Mutational analysis of an antibody Fv modelled against an XRE-family helix-turn-helix domain

An aspartate on a helix near the N terminus, one of a cluster of acidic residues, was the most distinctive feature of the site examined here. The target was the XRE-family HTH domain of a DNA-binding transcriptional regulator from Bacillota, and the binder was an antibody Fv. All structures and binding outcomes described below were computed by structure prediction rather than measured.

Target sequence: MKANKLLDLREDKNLTQADIAKTLNVNQTTYSRYERGDINIPLDILIKMALFFNTSIDYILNLTNEKKPYKRKR

Starting design: VH: QVQLVQSGAEVKKPGSSVKVSCKASGYTFTSYRIHWVRQAPGQGLEWIGYISPSYGSTEYNQKFKDKATITADESTNTAYMELSSLRSEDTAVYYCARQDRALLYWGQGTLVTVSS VL: DIQMTQSPSTLSASVGDRVTITCSASSSINFLHWYQQKPGKAPKLLIYTNSNLQSGVPARFSGSGSGTEFTLTISSLQPDDFATYYCHQNNSLPWTFGQGTKVEVK

Binder residues carry the prefix HC (heavy chain) or LC (light chain), and residues without a prefix belong to the target. Numbering is sequential along each chain.

In the starting model, the aspartate, D8, was hydrogen bonded to HC S52 and HC Y55 of CDR-H2. HC R33 of CDR-H1 formed salt bridges with D8 and D12 and lay against L7 and E11. Nearby, HC S31 made a backbone hydrogen bond to R10 and also bonded to Q17, while HC T28 rested on R36. HC R101 of CDR-H3 paired with D19, LC F31 covered K13 and N14, and LC N90 bonded to N14. Each trial was built on and compared with the best design so far, termed the incumbent.

1. HC Q99A+D100Q left predicted affinity essentially unchanged. Shortening HC Q99 gave up most of its packing against E11, while the new glutamine settled against T16, which HC D100 had only grazed. These CDR-H3 changes may have offset each other, or neither may have mattered much. The starting design remained the incumbent.

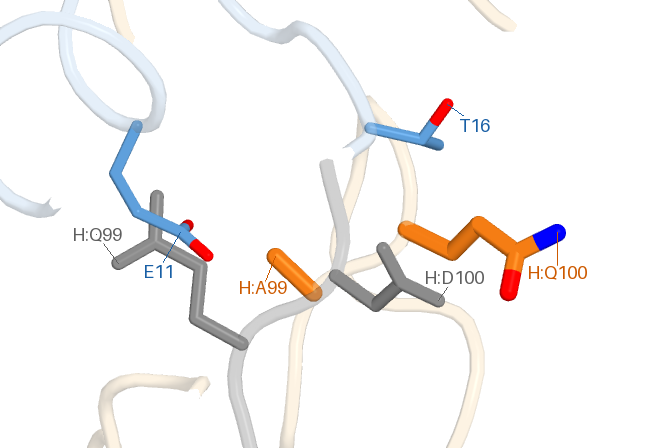
HC Q99A+D100Q beside E11 and T16, with old side chains in gray, new ones in orange and target residues in blue. Throughout, dashed lines are the polar contacts of just the one model drawn; the text counts only contacts that most of the models share.

2. HC S57R+R101Y was predicted to weaken binding greatly. HC S57 had been marginal to D8, whereas HC R101 had lain against T16 and formed a salt bridge with D19. The mutant could not be placed reliably on the target. Tyrosine cannot replace that charge pairing, although a bulky arginine in CDR-H2 may also have contributed. Both mutations were discarded.

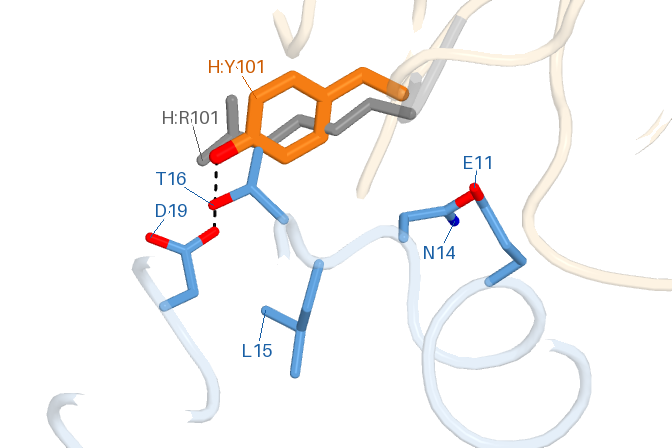
HC R101Y near N14, T16 and D19.

3. HC R33K+Q99R was computed to be unfavorable and was not retained. The original residues had both contacted E11, and HC R33 had also bridged D8 and D12. No dependable binding mode emerged for the mutant, so additional positive charge near this acidic helix was evidently not sufficient to preserve the modelled interface.

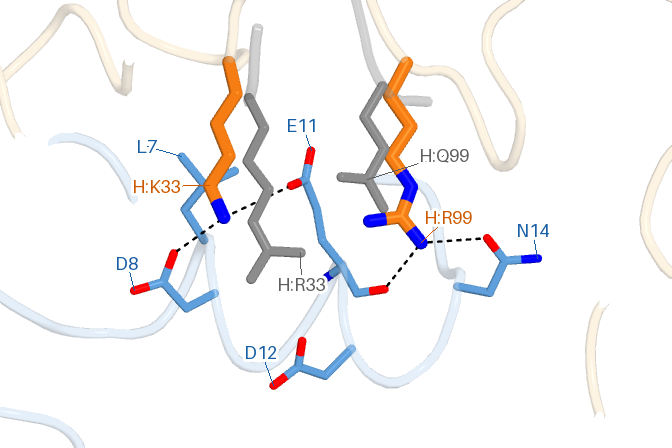
HC R33K+Q99R with L7, D8, E11 and D12.

4. With HC R33K alone, predicted affinity decreased sharply, and the complex was again unresolved. Lysine keeps the charge of arginine but lacks its broad, planar guanidinium group, which can donate hydrogen bonds in several directions. That geometry was probably what allowed one side chain to engage both D8 and D12. The arginine was kept.

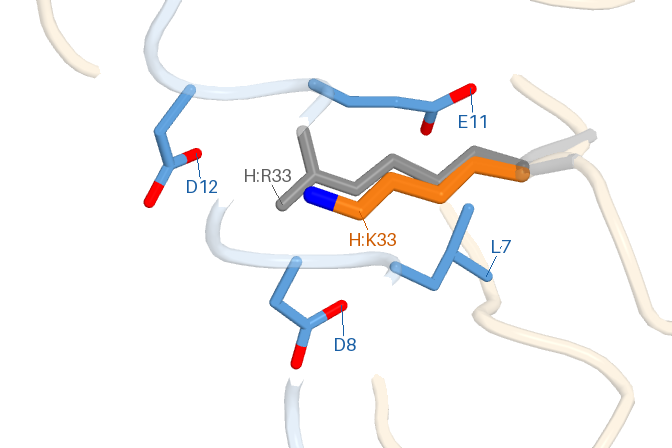
HC R33K facing L7, D8, E11 and D12.

5. HC S52N+Q99A was predicted to strengthen binding substantially. The asparagine preserved the hydrogen bond that HC S52 had made to D8 and added packing against L7, plausibly because its longer side chain could reach both. HC A99 retained only slight contact with E11, and HC T28 lost its packing against R36. The new L7 contact was the likelier source of the gain, although this pair alone could not establish that. The double mutant became the incumbent.

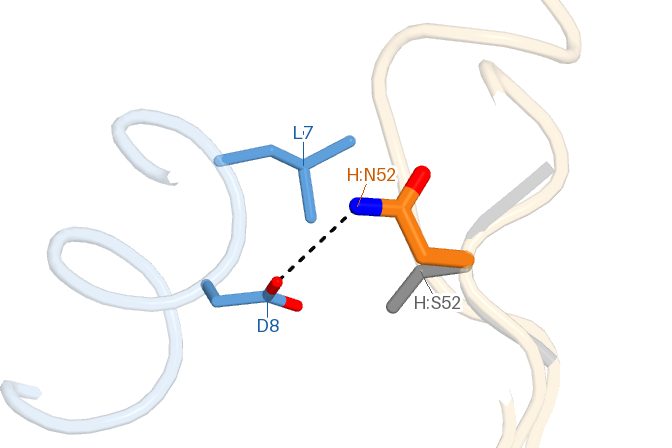
HC S52N next to L7 and D8.

6. HC Y32R+Y50F was expected to reduce affinity. HC Y32 had loosely bordered L7, R10 and E11, and its replacement brought a positive charge close to that of R10. HC F50 lost the tyrosine's faint contact with D12, and HC R101 no longer lay against N14. Repulsion from R10 was a reasonable but unisolated explanation, and the pair was rejected.

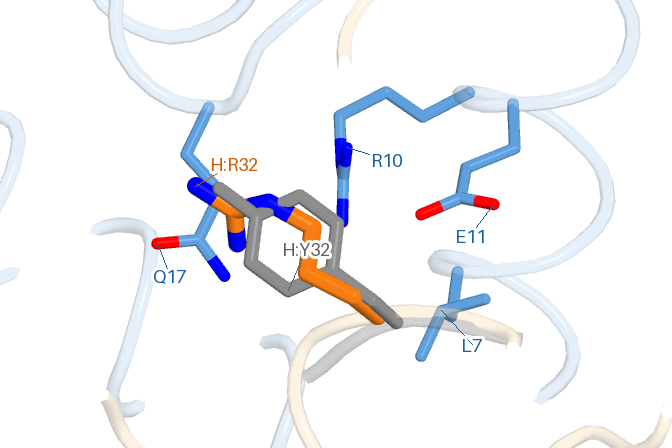
HC Y32R among L7, R10, E11 and Q17.

7. HC N52S+Y55D made the Fv far less likely to bind, by the model. Both original residues had hydrogen bonded to D8, and the mutant had no trustworthy placement. An aspartate at HC 55 would present a carboxylate toward another carboxylate, while serine would shorten the reach toward L7. The incumbent was unchanged.

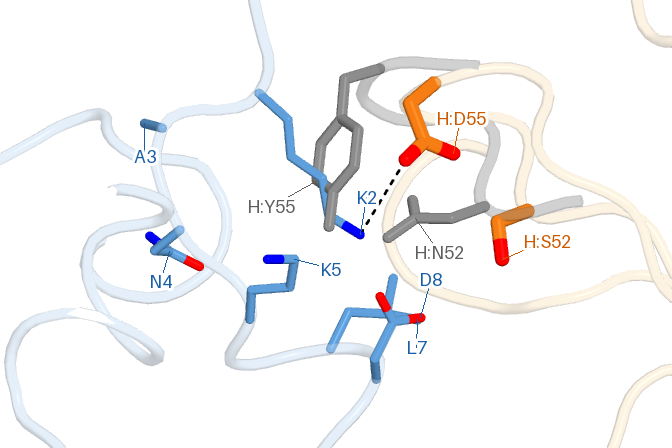
HC N52S+Y55D beside K2, A3, L7 and D8.

8. The single reversion HC N52S caused a large decrease in predicted affinity. Serine still bonded to D8 but did not pack against L7. The backbone hydrogen bond from HC R33 to E11 and the packing of LC F31 against K13 also disappeared. This isolated the asparagine as an important part of the gain in trial 5 and suggested that a bond to D8 was insufficient by itself. HC N52 was retained.

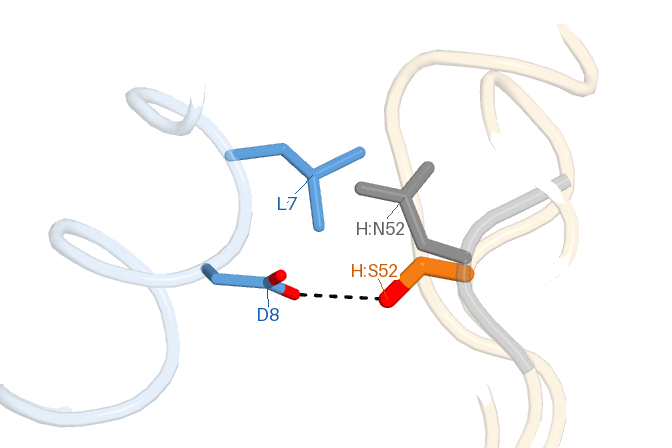
HC N52S alongside L7 and D8.

9. LC F31L was predicted to weaken binding. The CDR-L1 phenylalanine had rested against K13 and N14, whereas leucine only skimmed these residues and D12. A new hydrogen bond from LC H33 to N14 accompanied the loss of HC R101 packing there. A flat aromatic ring appeared to cover this surface better than a smaller, branched side chain, and it was kept.

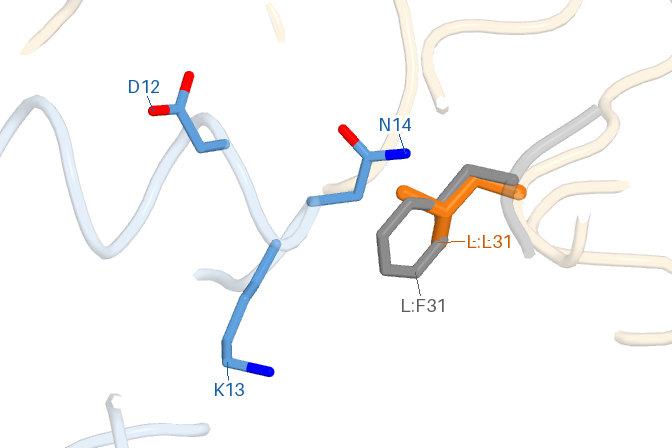
LC F31L near D12, K13 and N14.

10. For HC N52I+D100H, predicted affinity decreased. Isoleucine maintained the L7 contact but could not hydrogen bond to D8, and HC R33 lost its packing against L7 and D8 and its bond to the D8 backbone. The histidine lay against T16, HC S31 bonded to Q17 and HC Y55 reached K2, but these gains did not compensate. Read with trial 8, the result suggested that HC 52 needed both reach and polarity, although the histidine may have shared responsibility. Neither mutation was adopted.

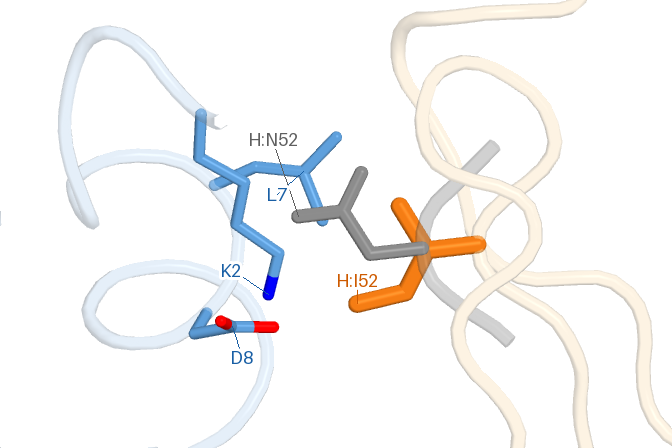
HC N52I with K2, L7 and D8.

11. HC R33H was computed to be strongly unfavorable and was discarded. The arginine had tied together L7, D8, E11 and D12 through packing, salt bridges and hydrogen bonds involving backbone atoms. With histidine, which is shorter and mostly uncharged, the model found no convincing complex. Together with the lysine result, this pointed to a need for the specific shape of arginine as well as its charge.

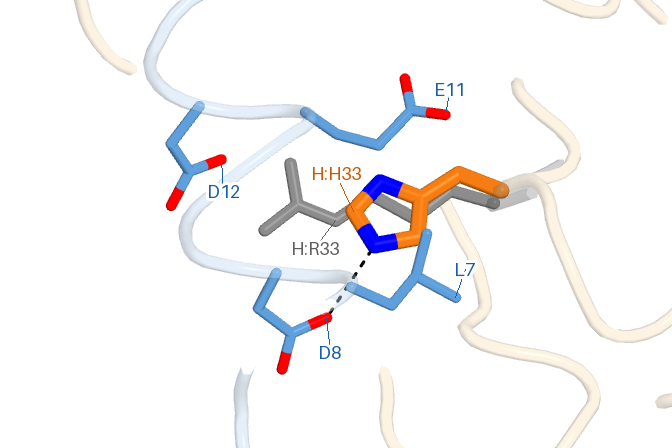
HC R33H opposite L7, D8, E11 and D12.

12. HC Y50W+A99G left the Fv less likely to bind, by the model. Tryptophan made no closer contact with D12 than tyrosine had, glycine gave up the residual contact with E11, and HC R33 slipped away from L7. Greater bulk in CDR-H2 or greater flexibility in CDR-H3 might have disturbed the arginine, but the contacts did not distinguish these possibilities. The incumbent stood.

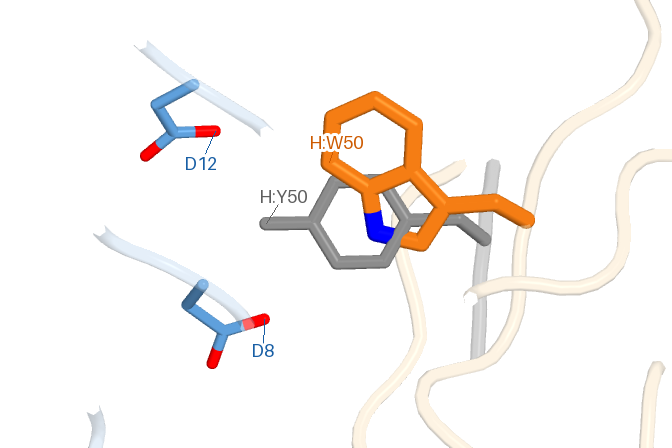
HC Y50W near D8 and D12.

13. HC S31Y+LC H33Y was expected to reduce affinity severely. HC S31 had made a backbone hydrogen bond to R10, and LC H33 had sat at the fringe of N14. No reliable structure was obtained for the mutant complex. Either tyrosine could have crowded the interface, particularly the one replacing a small serine held close to the target. Both were rejected.

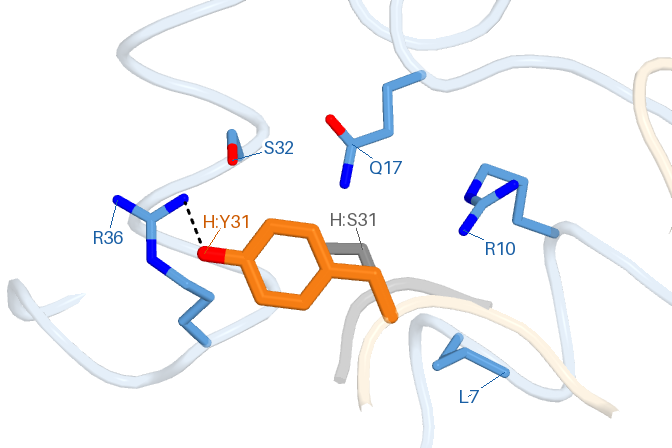
HC S31Y surrounded by L7, R10, Q17, S32 and R36.

14. HC S54I+D100A was expected to enhance affinity. HC S54 had made no persistent contact, whereas isoleucine packed against L7 and R36, presumably using the nonpolar portion of the arginine side chain. HC A100 only brushed L15 and T16. In CDR-H1, HC S31 gained a hydrogen bond to Q17 and HC Y32 bonded to the Q17 backbone, while HC Y55 in CDR-H2 lost its bond to D8. Added hydrophobic contact and removal of a carboxylate near an acidic surface could each have helped. Both mutations entered the new incumbent.

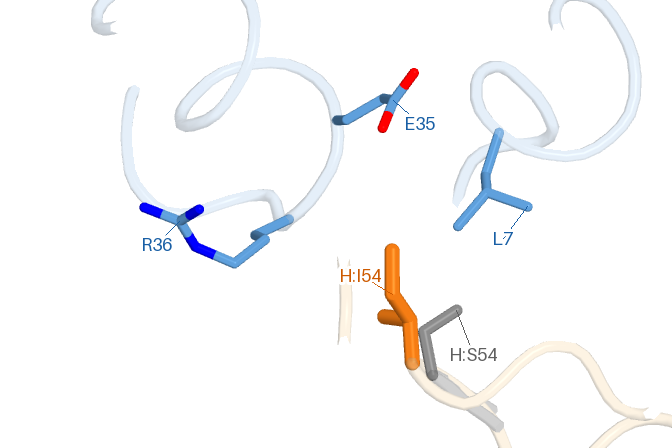
HC S54I beside L7, E35 and R36.

15. Predicted affinity fell steeply with HC Y32M+N52S. HC Y32 had by now been lying against R10 and E11 and bonding to the Q17 backbone, and methionine reproduced none of this closely. Serine again kept the D8 bond without the L7 packing. Also lost were the HC S31 bond to Q17, the HC R33 bond to the D8 backbone and the HC I54 contact with L7. Because HC N52S had been damaging alone, the cost of the methionine was uncertain. The pair was set aside.

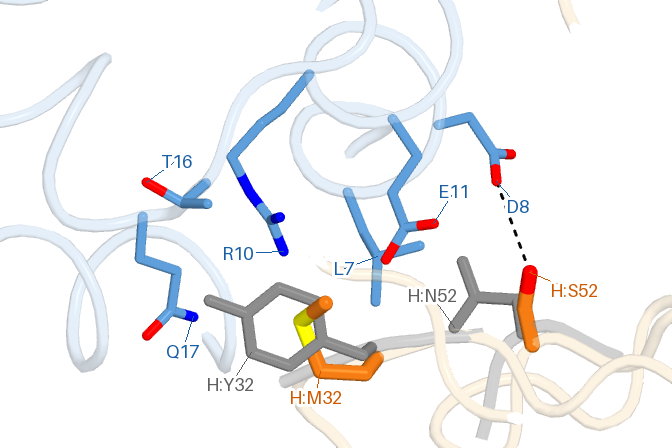
HC Y32M+N52S with L7, D8, R10, E11 and Q17.

16. HC A100M+LC T49A was computed to be unfavorable. Methionine made fuller contact with T16 than alanine had, and HC R33 gained a salt bridge with E11. However, HC Y32 lost its bond to the Q17 backbone, HC N52 lost its L7 packing, and the weak contact of LC T49 with N14 vanished. The larger CDR-H3 residue may have shifted neighboring loops, though the LC mutation could not be excluded. The incumbent was retained.

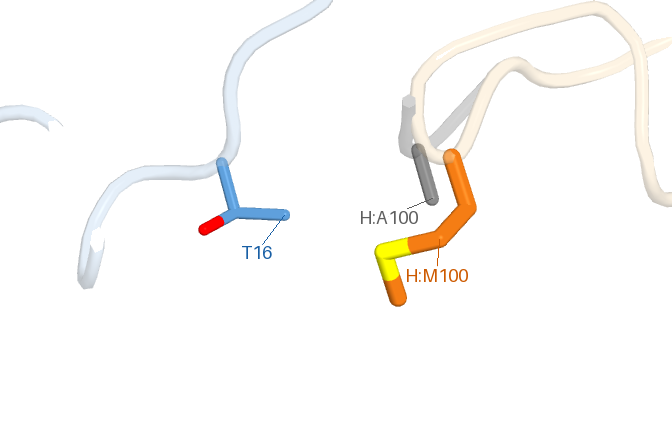
HC A100M next to T16.

17. HC A100E was predicted to weaken binding, and the alanine was kept. Like methionine, glutamate lay against T16 while the bond from HC Y32 to the Q17 backbone was lost. The recurrence suggested that a long side chain here interfered with that bond, and the negative charge may have added a penalty. None of the longer residues that reached T16 from this position had accompanied an improvement.

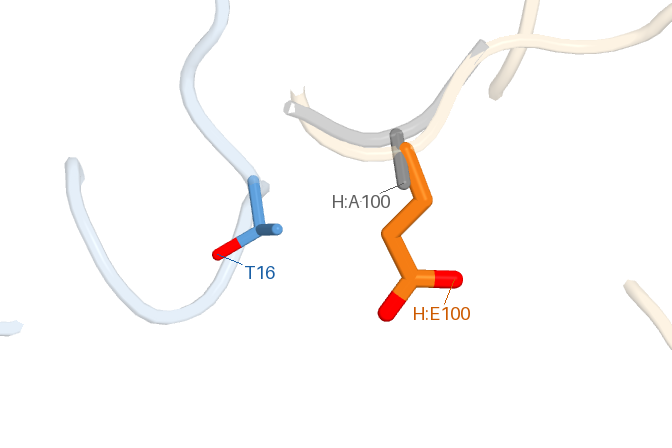
HC A100E adjacent to T16.

18. With HC I54L, predicted affinity increased. Leucine packed against L7 and R36 just as isoleucine had. Elsewhere, HC R33 lost its L7 packing and its bond to the D8 backbone, and HC Y55 lost its packing against A3. The contacts therefore did not explain the gain, although moving the branch point away from the backbone may have eased the fit. The mutation was carried forward.

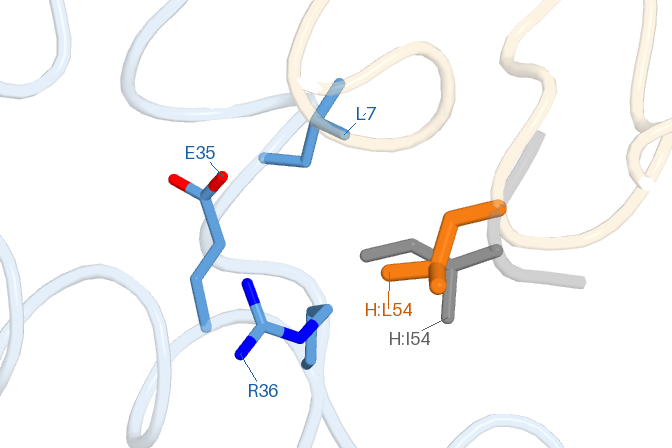
HC I54L with L7, E35 and R36.

The design from trial 18 was the best overall. It differed from the start by HC S52N+S54L+Q99A+D100A, was predicted to bind far more strongly, and had a confidently modelled interface.

Final design: VH: QVQLVQSGAEVKKPGSSVKVSCKASGYTFTSYRIHWVRQAPGQGLEWIGYINPLYGSTEYNQKFKDKATITADESTNTAYMELSSLRSEDTAVYYCARAARALLYWGQGTLVTVSS VL: DIQMTQSPSTLSASVGDRVTITCSASSSINFLHWYQQKPGKAPKLLIYTNSNLQSGVPARFSGSGSGTEFTLTISSLQPDDFATYYCHQNNSLPWTFGQGTKVEVK

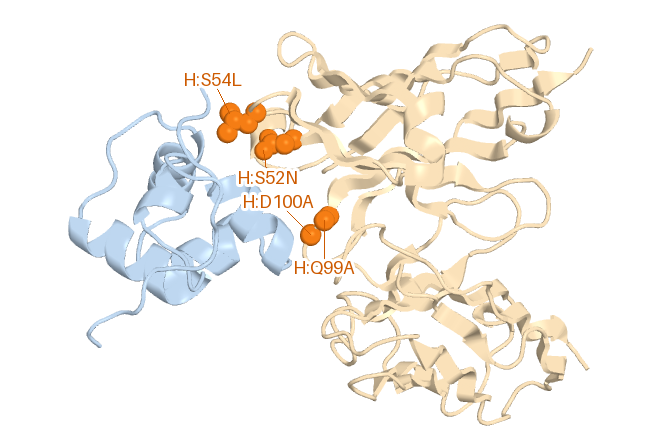
The whole final complex, with the target in pale blue, the binder in pale orange and side chains that differ from the start as orange spheres.

Overall, the predictions favored a binder that met the acidic helix with precise polar contacts and covered the adjacent L7. They called for arginine at HC 33 to bridge D8 and D12, asparagine at HC 52 to bond to D8 while reaching L7, and a hydrophobic residue at HC 54, preferably leucine, against L7 and R36. The aromatic LC F31 suited K13 and N14, and alanine was accommodated at HC 99 and preferred to glutamate at HC 100. The final model also retained HC S31 and HC Y32 at R10 and Q17, HC Y55 at K2 and A3, HC R101 at D19 and LC N90 at N14, although none of these was tested singly. The predictions disfavored lysine or histidine at HC 33, serine at HC 52 and leucine at LC 31. On the weaker evidence of paired mutations, they also argued against positive charge beside R10, negative charge beside D8, a purely hydrophobic HC 52, loss of the arginine at HC 101, and bulk at HC 31 or HC 100.